Editing a nanobody against an antibiotic biosynthesis monooxygenase

The target, an antibiotic biosynthesis monooxygenase from a Steroidobacteraceae bacterium: MYRIVWEYDVRPEQITQFEQVYSSEGLWAQFFRNSADYIGTELFRATGETRRYITLDRWRSRAAYEAFRKTFAADYAHLDEWCERLVEHERTLGVTDDGKD

The starting nanobody: QVQLQESGGGLVQAGESLRLSCAASGGTSSIATMGWFRQAPGKEREFVASILNDYEITYAMDFVKGRFTISRDNSKNTLYLQMNSLKPEDTAVYYCAAAKNILFYWREEKVNYWGQGTQVTVSS

Computed backbone of the complex, before any changes:
Amino acid sequence: MYRIVWEYDVRPEQITQFEQVYSSEGLWAQFFRNSADYIGTELFRATGETRRYITLDRWRSRAAYEAFRKTFAADYAHLDEWCERLVEHERTLGVTDDGKD
Amino acid sequence: QVQLQESGGGLVQAGESLRLSCAASGGTSSIATMGWFRQAPGKEREFVASILNDYEITYAMDFVKGRFTISRDNSKNTLYLQMNSLKPEDTAVYYCAAAKNILFYWREEKVNYWGQGTQVTVSS
């Protein structure tokens, strides 16, 4: 299983829309379901914070994720650009790969 | 079964405008993305523009960017393509398309449902 962890500082006025878009049934998750090897996304709000969030994206393998990124590169870039309006800052916290799924 | 019905095609002169409509009916709750393709005489069908149903996010190919605007009326399940500054090279059969997946740049094989097409002819 390949896991990607992101951290976001969300614009205060966009929190409701951010939660809709980044939730487990939100727009990113719906887009990732173009791949049968996408498992799911979890959204966490940092304890004691009003605008700091973490996502955990799960894919069956790194190869599956990389193939998706190649095949849907233009789509990914377009959605990512649109999502800039929701966040002040985002960064990858890291990836893990246990190679088991 | 989703059914798509285009209207609004016709003959116009270069520089004029035209608005295409596509009425969607049947089990449309499964549709995530709608869009337009076109096929000029002797050419392969090509993607023009798309819109997400629930988020009103649009994507358009560079060859129509700034001239064509895709939009949707959710209350009527109707898709529109506003075509401004029409050129003779825009002459084609225009097809309404629907997909169950979230897509921005479409590949024809990802289309789940097609309309019958409406002819647009732009004279010089």
């Amino acid at each position: 299983m390949y896991r990607i962890v992101w951290e976001y500082d969300v614009r205060p006025e966009q929190i409701t829309q951010f939660e809709q878009v980044y939730s487990s049934e939100g727009l990113w998750a719906q887009f990732f379901r173009n791949s049968a090897d996408y498992i799911g996304t979890e959204l966490f709000r940092a304890t004691g914070e009003t605008r700091r969030y973490i996502t955990l994206d799960r894919w069956r393998s790194r190869a599956a994720y990389e193939a998706f990124r190649k095949t849907f590169a233009a789509d990914y870039a377009h959605l990512d650009e649109w999502c800039e309006r929701l966040v002040e800052h985002e960064r990858t916290l890291g990836v893990t790969d246990d190679g088991k799924d | 079964q989703v059914q798509l019905q285009e209207s609004g095609g016709g003959l116009v002169q270069a520089g004029e405008s035209l608005r295409l409509s596509c009425a969607a009916s049947g089990g449309t709750s499964s549709i995530a993305t709608m869009g337009w393709f076109r096929q000029a005489p002797g050419k392969e069908r090509e993607f023009v523009a798309s819109i997400l149903n629930d988020y009103e996010i649009t994507y358009a190919m560079d060859f129509v960017k700034g001239r064509f605007t895709i939009s949707r009326d959710n209350s009527k399940n109707t898709l529109y393509l506003q075509m401004n500054s029409l050129k003779p090279e825009d002459t084609a059969v225009y097809y309404c398309a629907a997909a169950k997946n979230i897509l921005f740049y479409w590949r024809e094989e990802k289309v789940n449902y097609w309309g019958q097409g409406t002819q647009v002819t732009v004279s010089s």

All structures and outcomes here are computed, and none has been tested at the bench. Numbering runs sequentially along each chain, with no antibody scheme. Edits are always to the binder, and each mutant is built on the best design so far, called the baseline.

The site is a helical surface that mixes hydrophobic and polar residues. In the starting CDR2, L52 and Y55 rest on target L27, I57 on target W82, and Y59 on target H78, which also hydrogen-bonds to the T58 backbone. In CDR3, I102 lies against target L27, Q30 and F31, and F104 against target D75, H78 and L79. Target N34 hydrogen-bonds to N101 and the I102 backbone, target D75 to the backbone of F104 and Y105, and the target T71 backbone to R107.

Mutant 1 models L to M at position 52, L to I at 103 and R to I at 107, and it appears to impair predicted binding severely. M52 still meets target L27, and I103 remains a marginal contact. Isoleucine at 107 cannot donate arginine's hydrogen bond to target T71, and binder F104 loses touch with target L79. A loosened CDR3 is a plausible cause, though no edit is isolated.

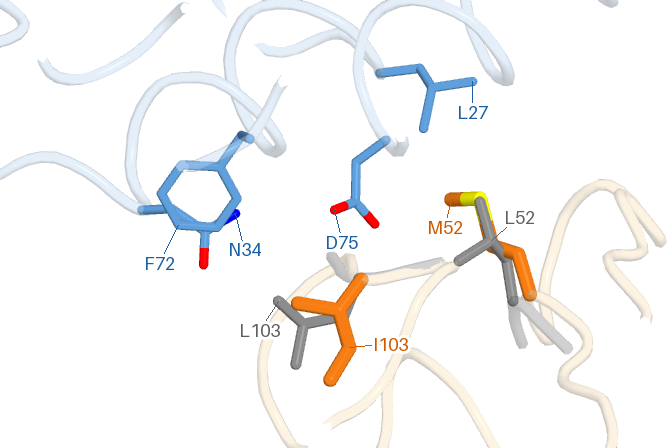
L to I at 103 and L to M at 52 near target L27, N34, F72 and D75, with old side chains gray, new ones orange and target residues blue. Each close-up shows one of several predicted models, with close polar atoms joined by dashes; only those that persist from model to model count as bonds in the text.

Mutant 2, I to T at position 57 with L to E at 103, is worth a look because it greatly weakens predicted binding. No reliable bound structure emerges. Threonine offers less hydrophobic surface to target W82, and glutamate puts a negative charge near target D75, so either could be responsible.

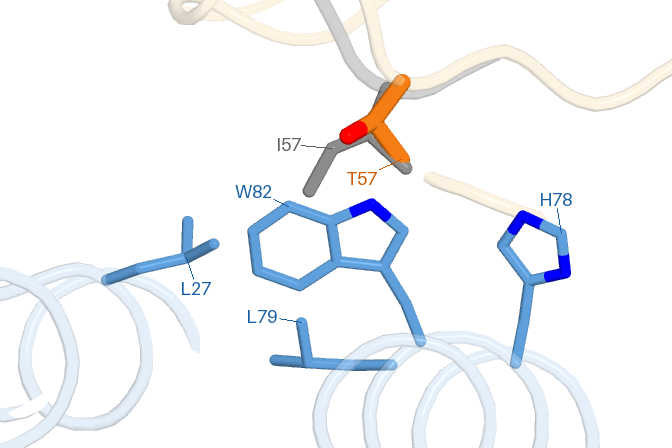
I to T at 57, overlaid on the earlier pose, with target L27, H78, L79 and W82.

Mutant 3 carries A to K at position 32 and D to E at 54, and its predicted binding is stronger than the baseline's. Neither original residue holds a steady contact. Now K32 in CDR1 hydrogen-bonds to target Q30 and E54 in CDR2 grazes it, which suggests that longer polar side chains can bridge this gap. Both edits enter the baseline.

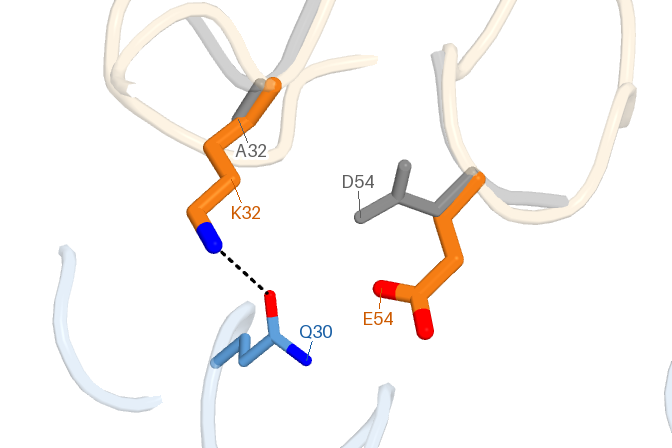
A to K at 32 and D to E at 54 beside target Q30.

With I to F at position 57 and F to H at 104 in mutant 4, the modeled interaction is badly undermined. The placement of the binder becomes uncertain. Histidine is more polar than phenylalanine and may suit target L79 poorly, while a ring at 57 may crowd target W82.

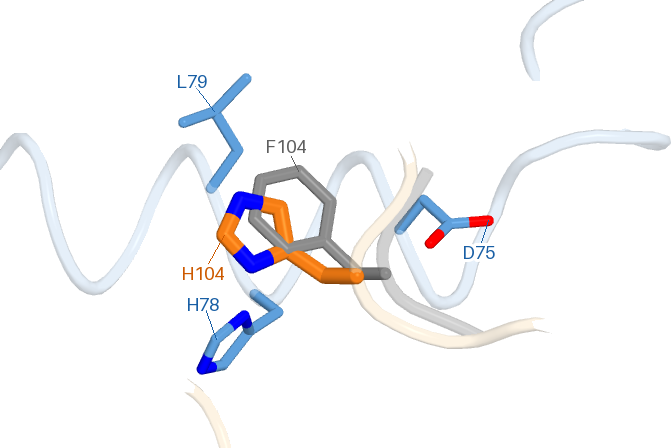
F to H at 104 with target D75, H78 and L79.

Following L to F at position 52 and Y to F at 55 in mutant 5, predicted binding falls sharply. F52 keeps the contact with target L27. Y55 touches target V21 and L27 in the baseline, and F55 adds Q17, Q20 and W82. These contacts do not explain the loss, though a rigid ring may fit poorly at 52.

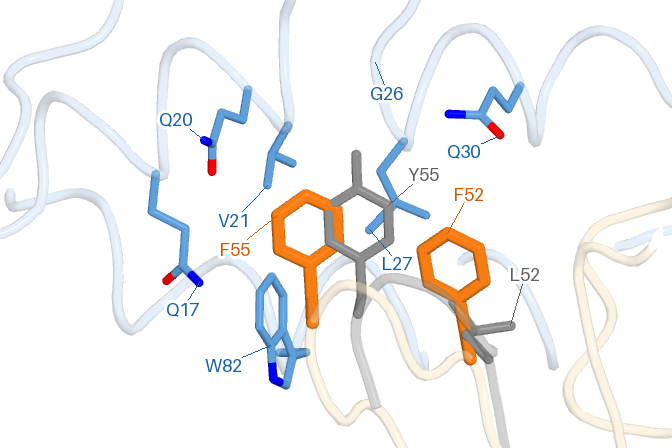
Y to F at 55 and L to F at 52 near target V21, L27 and W82.

Mutant 6 models Y to F at position 55 with I to V at 102, and it appears to leave predicted binding unaffected. F55 again spreads out, reaching target Q17 and W82. V102, one carbon smaller than isoleucine, keeps target L27, Q30 and F31 and the backbone bond to N34. By inference, F52 is the likelier problem in mutant 5. The baseline stays.

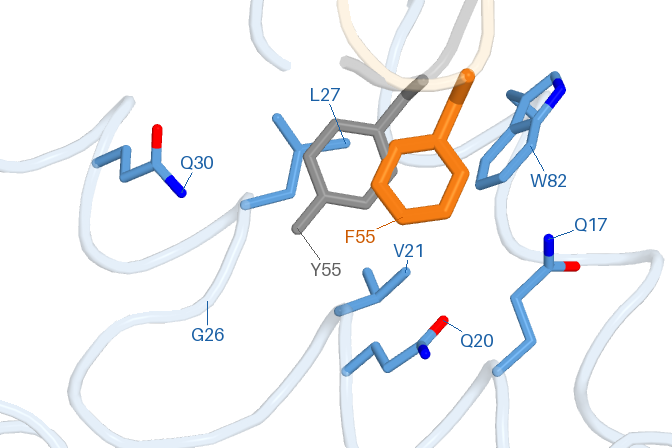
Y to F at 55 among target Q17, V21, L27 and W82.

Mutant 7, Y to Q at position 59 with I to M at 102, deserves a look because it strongly impairs predicted binding. The complex cannot be modeled with confidence. Glutamine removes the ring that lies against target H78, and flexible methionine may fill the space by target L27 and F31 less well than a compact, branched residue.

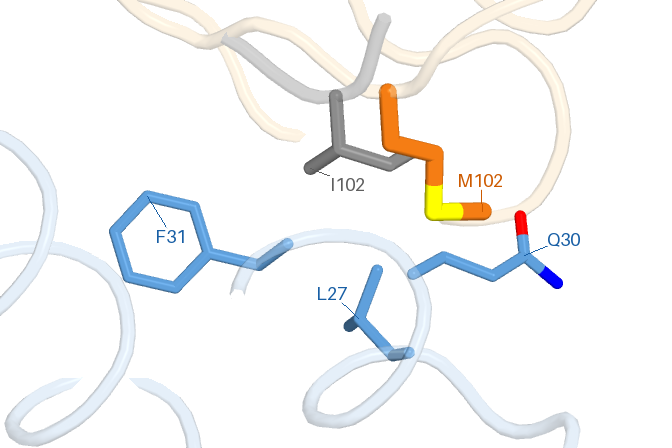
I to M at 102 with target L27, Q30 and F31.

Mutant 8 has S to G at position 30, N to R at 101 and I to V at 102, and its predicted binding is on par with the baseline. Binder position 30 stays clear of the target, and V102 preserves isoleucine's contacts. R101 leans on target N34 without asparagine's hydrogen bond, and binder K32 loses its bond to target Q30, at no evident net cost. The edits are dropped.

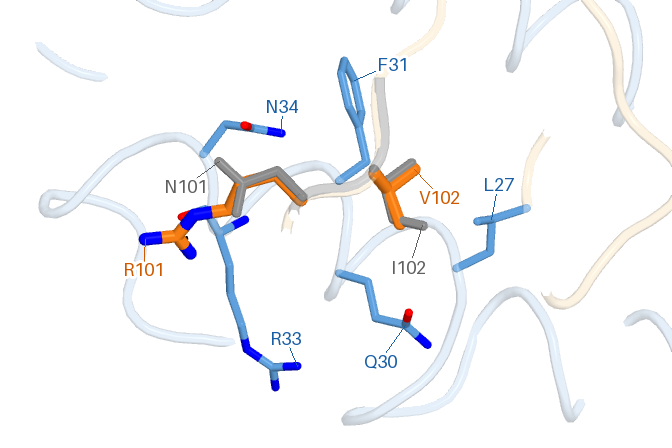
I to V at 102 and N to R at 101 near target L27, Q30, F31 and N34.

With A to L at position 99, I to V at 102 and K to L at 110 in mutant 9, the modeled interaction is reinforced. V102 holds the same contacts as before, neither leucine steadily touches the target, and K110's faint contact with target F72 disappears. The gains lie elsewhere: binder Y55 reaches target Q17 and W82, and binder L103 settles against target F31. The leucines may adjust how CDR3 sits. All three edits are carried forward.

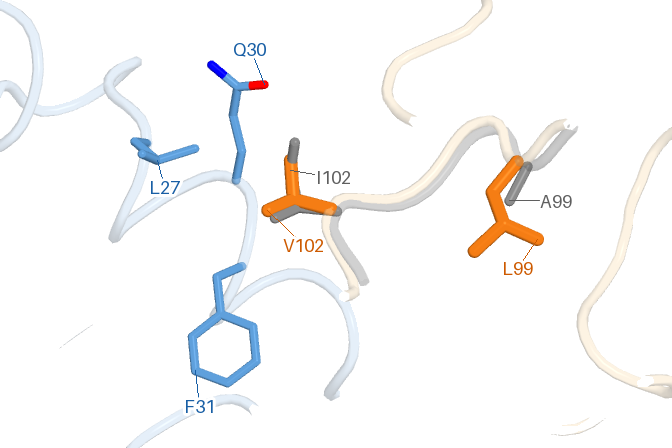
I to V at 102 and A to L at 99, with target L27, Q30 and F31.

Following K to R at position 32 and N to R at 101 in mutant 10, predicted binding is essentially unaltered. R32 only brushes target Q30 where lysine makes a hydrogen bond, and R101 contacts target N34 without bonding to it. As in mutant 8, these peripheral bonds seem dispensable. The baseline stands.

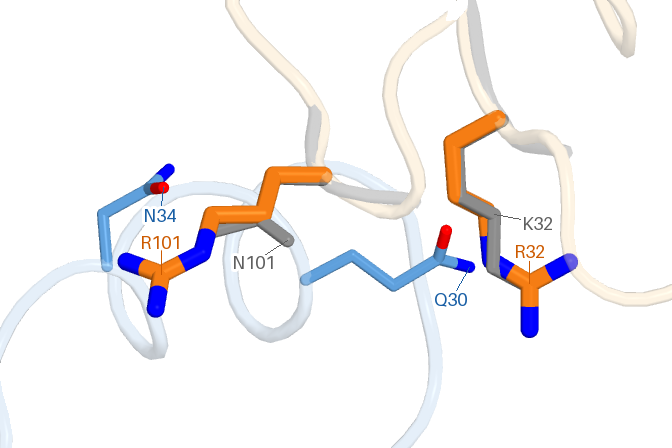
N to R at 101 and K to R at 32 with target Q30 and N34.

Mutant 11 models N to P at position 53 with Y to F at 55, and it appears to enhance predicted binding. F55 keeps tyrosine's contacts with target Q17, V21, L27 and W82 and adds Q20. Position 53 has no steady contact before or after, but proline may stiffen CDR2. Since F55 brings no net gain in mutant 6, the proline or the changed background may matter. Both edits join the baseline.

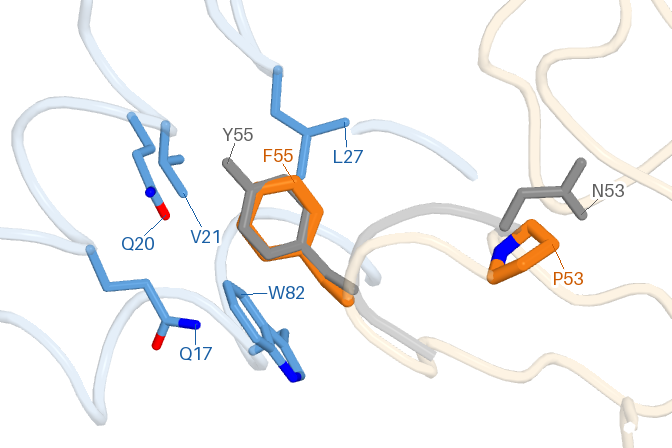
Y to F at 55 and N to P at 53, with target Q17, Q20, V21, L27 and W82.

Mutant 12, T to P at position 58 with F to N at 104, is worth examining because it severely impairs predicted binding. No dependable pose is found. Proline lacks a backbone NH and may disturb the backbone bond to target H78, while asparagine gives up the ring that covers target H78 and L79. As in mutant 4, a polar residue at 104 accompanies the loss, but never alone.

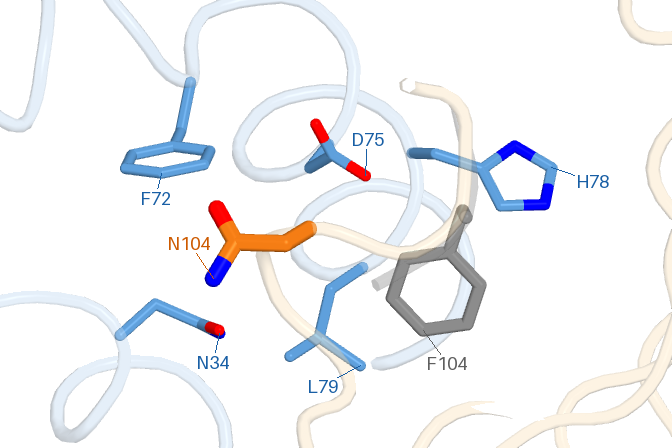
F to N at 104, overlaid on the earlier pose, with target D75, H78 and L79.

Mutant 13 carries Y to P at position 59 and L to F at 103, and its predicted binding is far weaker than the baseline's. P59 still touches target H78, as binder Y105 now does, but the neighboring T58 backbone bond is gone. F103 keeps target N34 and F72 yet loses leucine's contact with F31. Binder K32 also loses target Q30, and F55 loses target Q17. Proline may distort the backbone while the larger residue at 103 shifts CDR3.

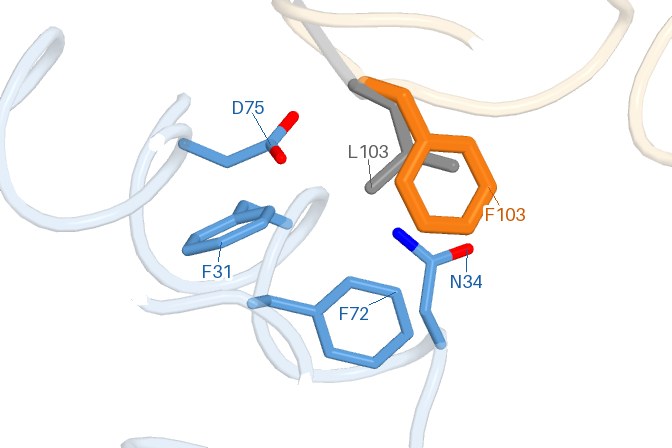
L to F at 103 with target F31, N34, F72 and D75.

With F to Y at position 55 and L to F at 103 in mutant 14, the modeled interaction is undermined. Y55 gives up target Q17 and Q20, F103 again misses target F31, and binder N101 no longer nestles against target N34. The drop is smaller than in mutant 13, hinting that P59 adds to the damage there.

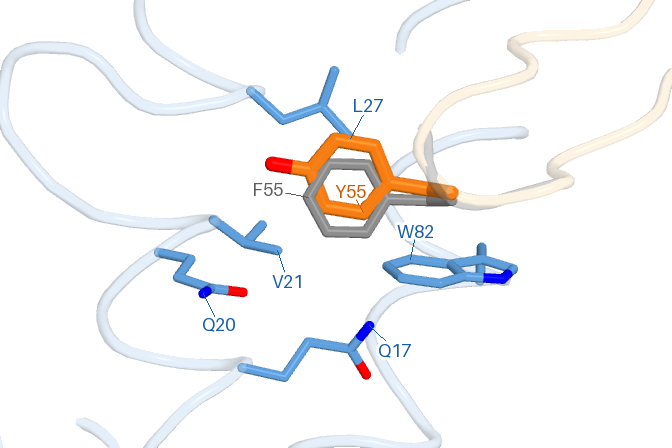
F to Y at 55 with target Q17, Q20, V21, L27 and W82.

Following N to R at position 101, W to L at 106 and N to D at 112 in mutant 15, predicted binding is enhanced. This time R101 both contacts and hydrogen-bonds to target N34. Positions 106 and 112 make no steady contact, yet binder R107 recovers its bond to the target T71 backbone and forms a salt bridge with target D75. The gain comes despite K32 losing target Q30 and F55 losing target Q17 and W82. R101 appears in two neutral mutants, so the other edits may help by repositioning CDR3. All three are kept.

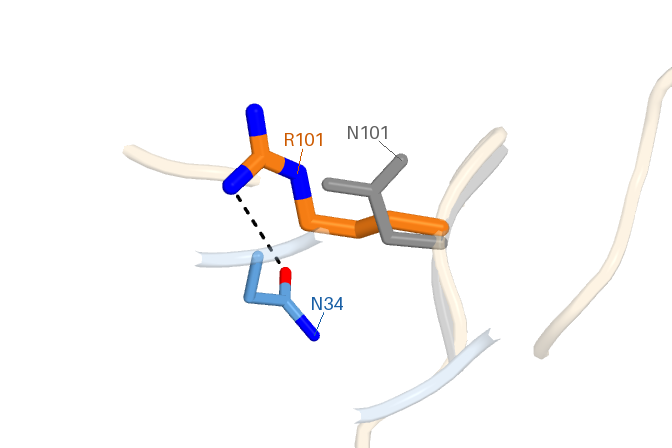
N to R at 101 beside target N34.

Mutant 16 models L to I at position 52 with Y to R at 105, and it appears to leave predicted binding much the same. I52 only skims target L27. R105 keeps the bond to target D75, which runs through the backbone and needs no particular side chain. Binder R107 loses its salt bridge and its contact with target F72, so neither looks essential. The baseline is unchanged.

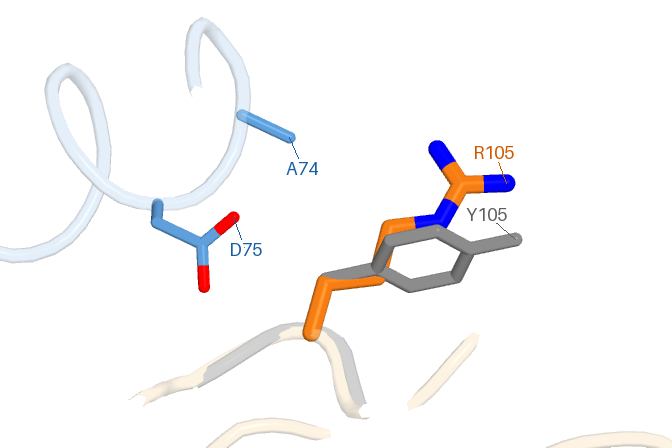
Y to R at 105 near target A74 and D75.

Mutant 17, F to V at position 55 with Y to F at 105, merits a look because it hardly moves predicted binding. F105 retains the backbone bond to target D75. The shorter V55 loses the ring's contacts with target V21 and L27, which suggests that they contribute little in this background. Neither edit is kept.

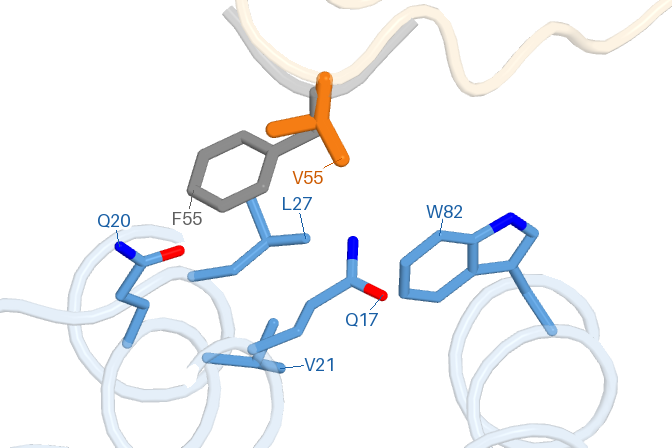
F to V at 55 with target V21, L27 and W82.

Mutant 18 has Y to E at position 59, L to Y at 103 and F to Y at 104, and its predicted binding is much weaker than the baseline's. E59 abandons target H78. Y104 keeps phenylalanine's contacts and Y103 gains a hydrogen bond to target N34, but binder R101 loses its own, and R107 lets go of target T71 and F72. The missing ring at 59 and extra bulk at 103 are both plausible causes.

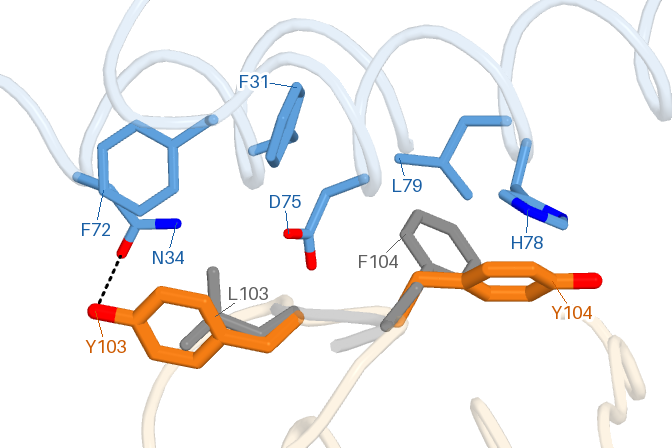
F to Y at 104 and L to Y at 103 among target F31, N34, F72, D75, H78 and L79.

The best design overall is mutant 15, which also holds the edits of mutants 3, 9 and 11. It has a confidently modeled interface and is predicted to bind far better than the start.

Its sequence: QVQLQESGGGLVQAGESLRLSCAASGGTSSIKTMGWFRQAPGKEREFVASILPEFEITYAMDFVKGRFTISRDNSKNTLYLQMNSLKPEDTAVYYCAALKRVLFYLREELVDYWGQGTQVTVSS

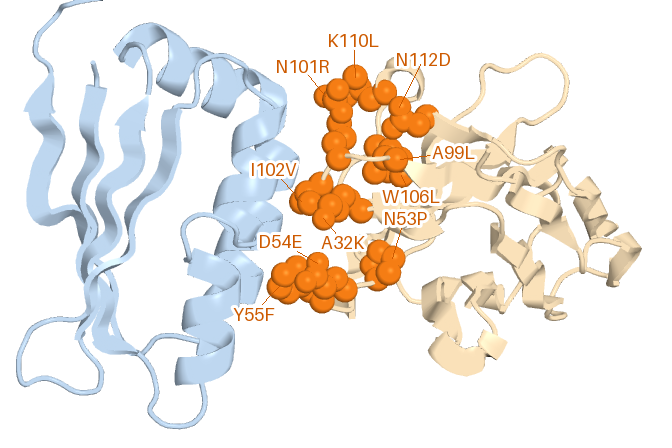
The final complex, with the target pale blue, the binder pale orange and side chains that differ from the start as orange spheres.

Against this target, the predictions favor a hydrophobic CDR3 core: valine or isoleucine at 102 against target L27 and F31, leucine at 103 by target F72, and phenylalanine at 104 over target H78 and L79. Backbone bonds from 102 to target N34 and from 104 and 105 to target D75 hold this stretch in place. Asparagine or arginine suits 101, and arginine at 107 can reach target T71 and D75. In CDR2 they favor leucine or isoleucine at 52 by target L27, isoleucine at 57 on target W82, and T58 and Y59 at target H78. Positions 55 and 105 tolerate several side chains, and residues without direct contacts, such as 53, 99, 106, 110 and 112, may help by shaping the loops.

The predictions argue against proline at 58 or 59, losing the ring at 59, polar residues at 57 or 104, aromatic residues at 52, 57 or 103, glutamate at 103, methionine at 102 and isoleucine at 107. Each is seen only alongside other edits, so these are cautions about combinations, and the individual causes remain inferred.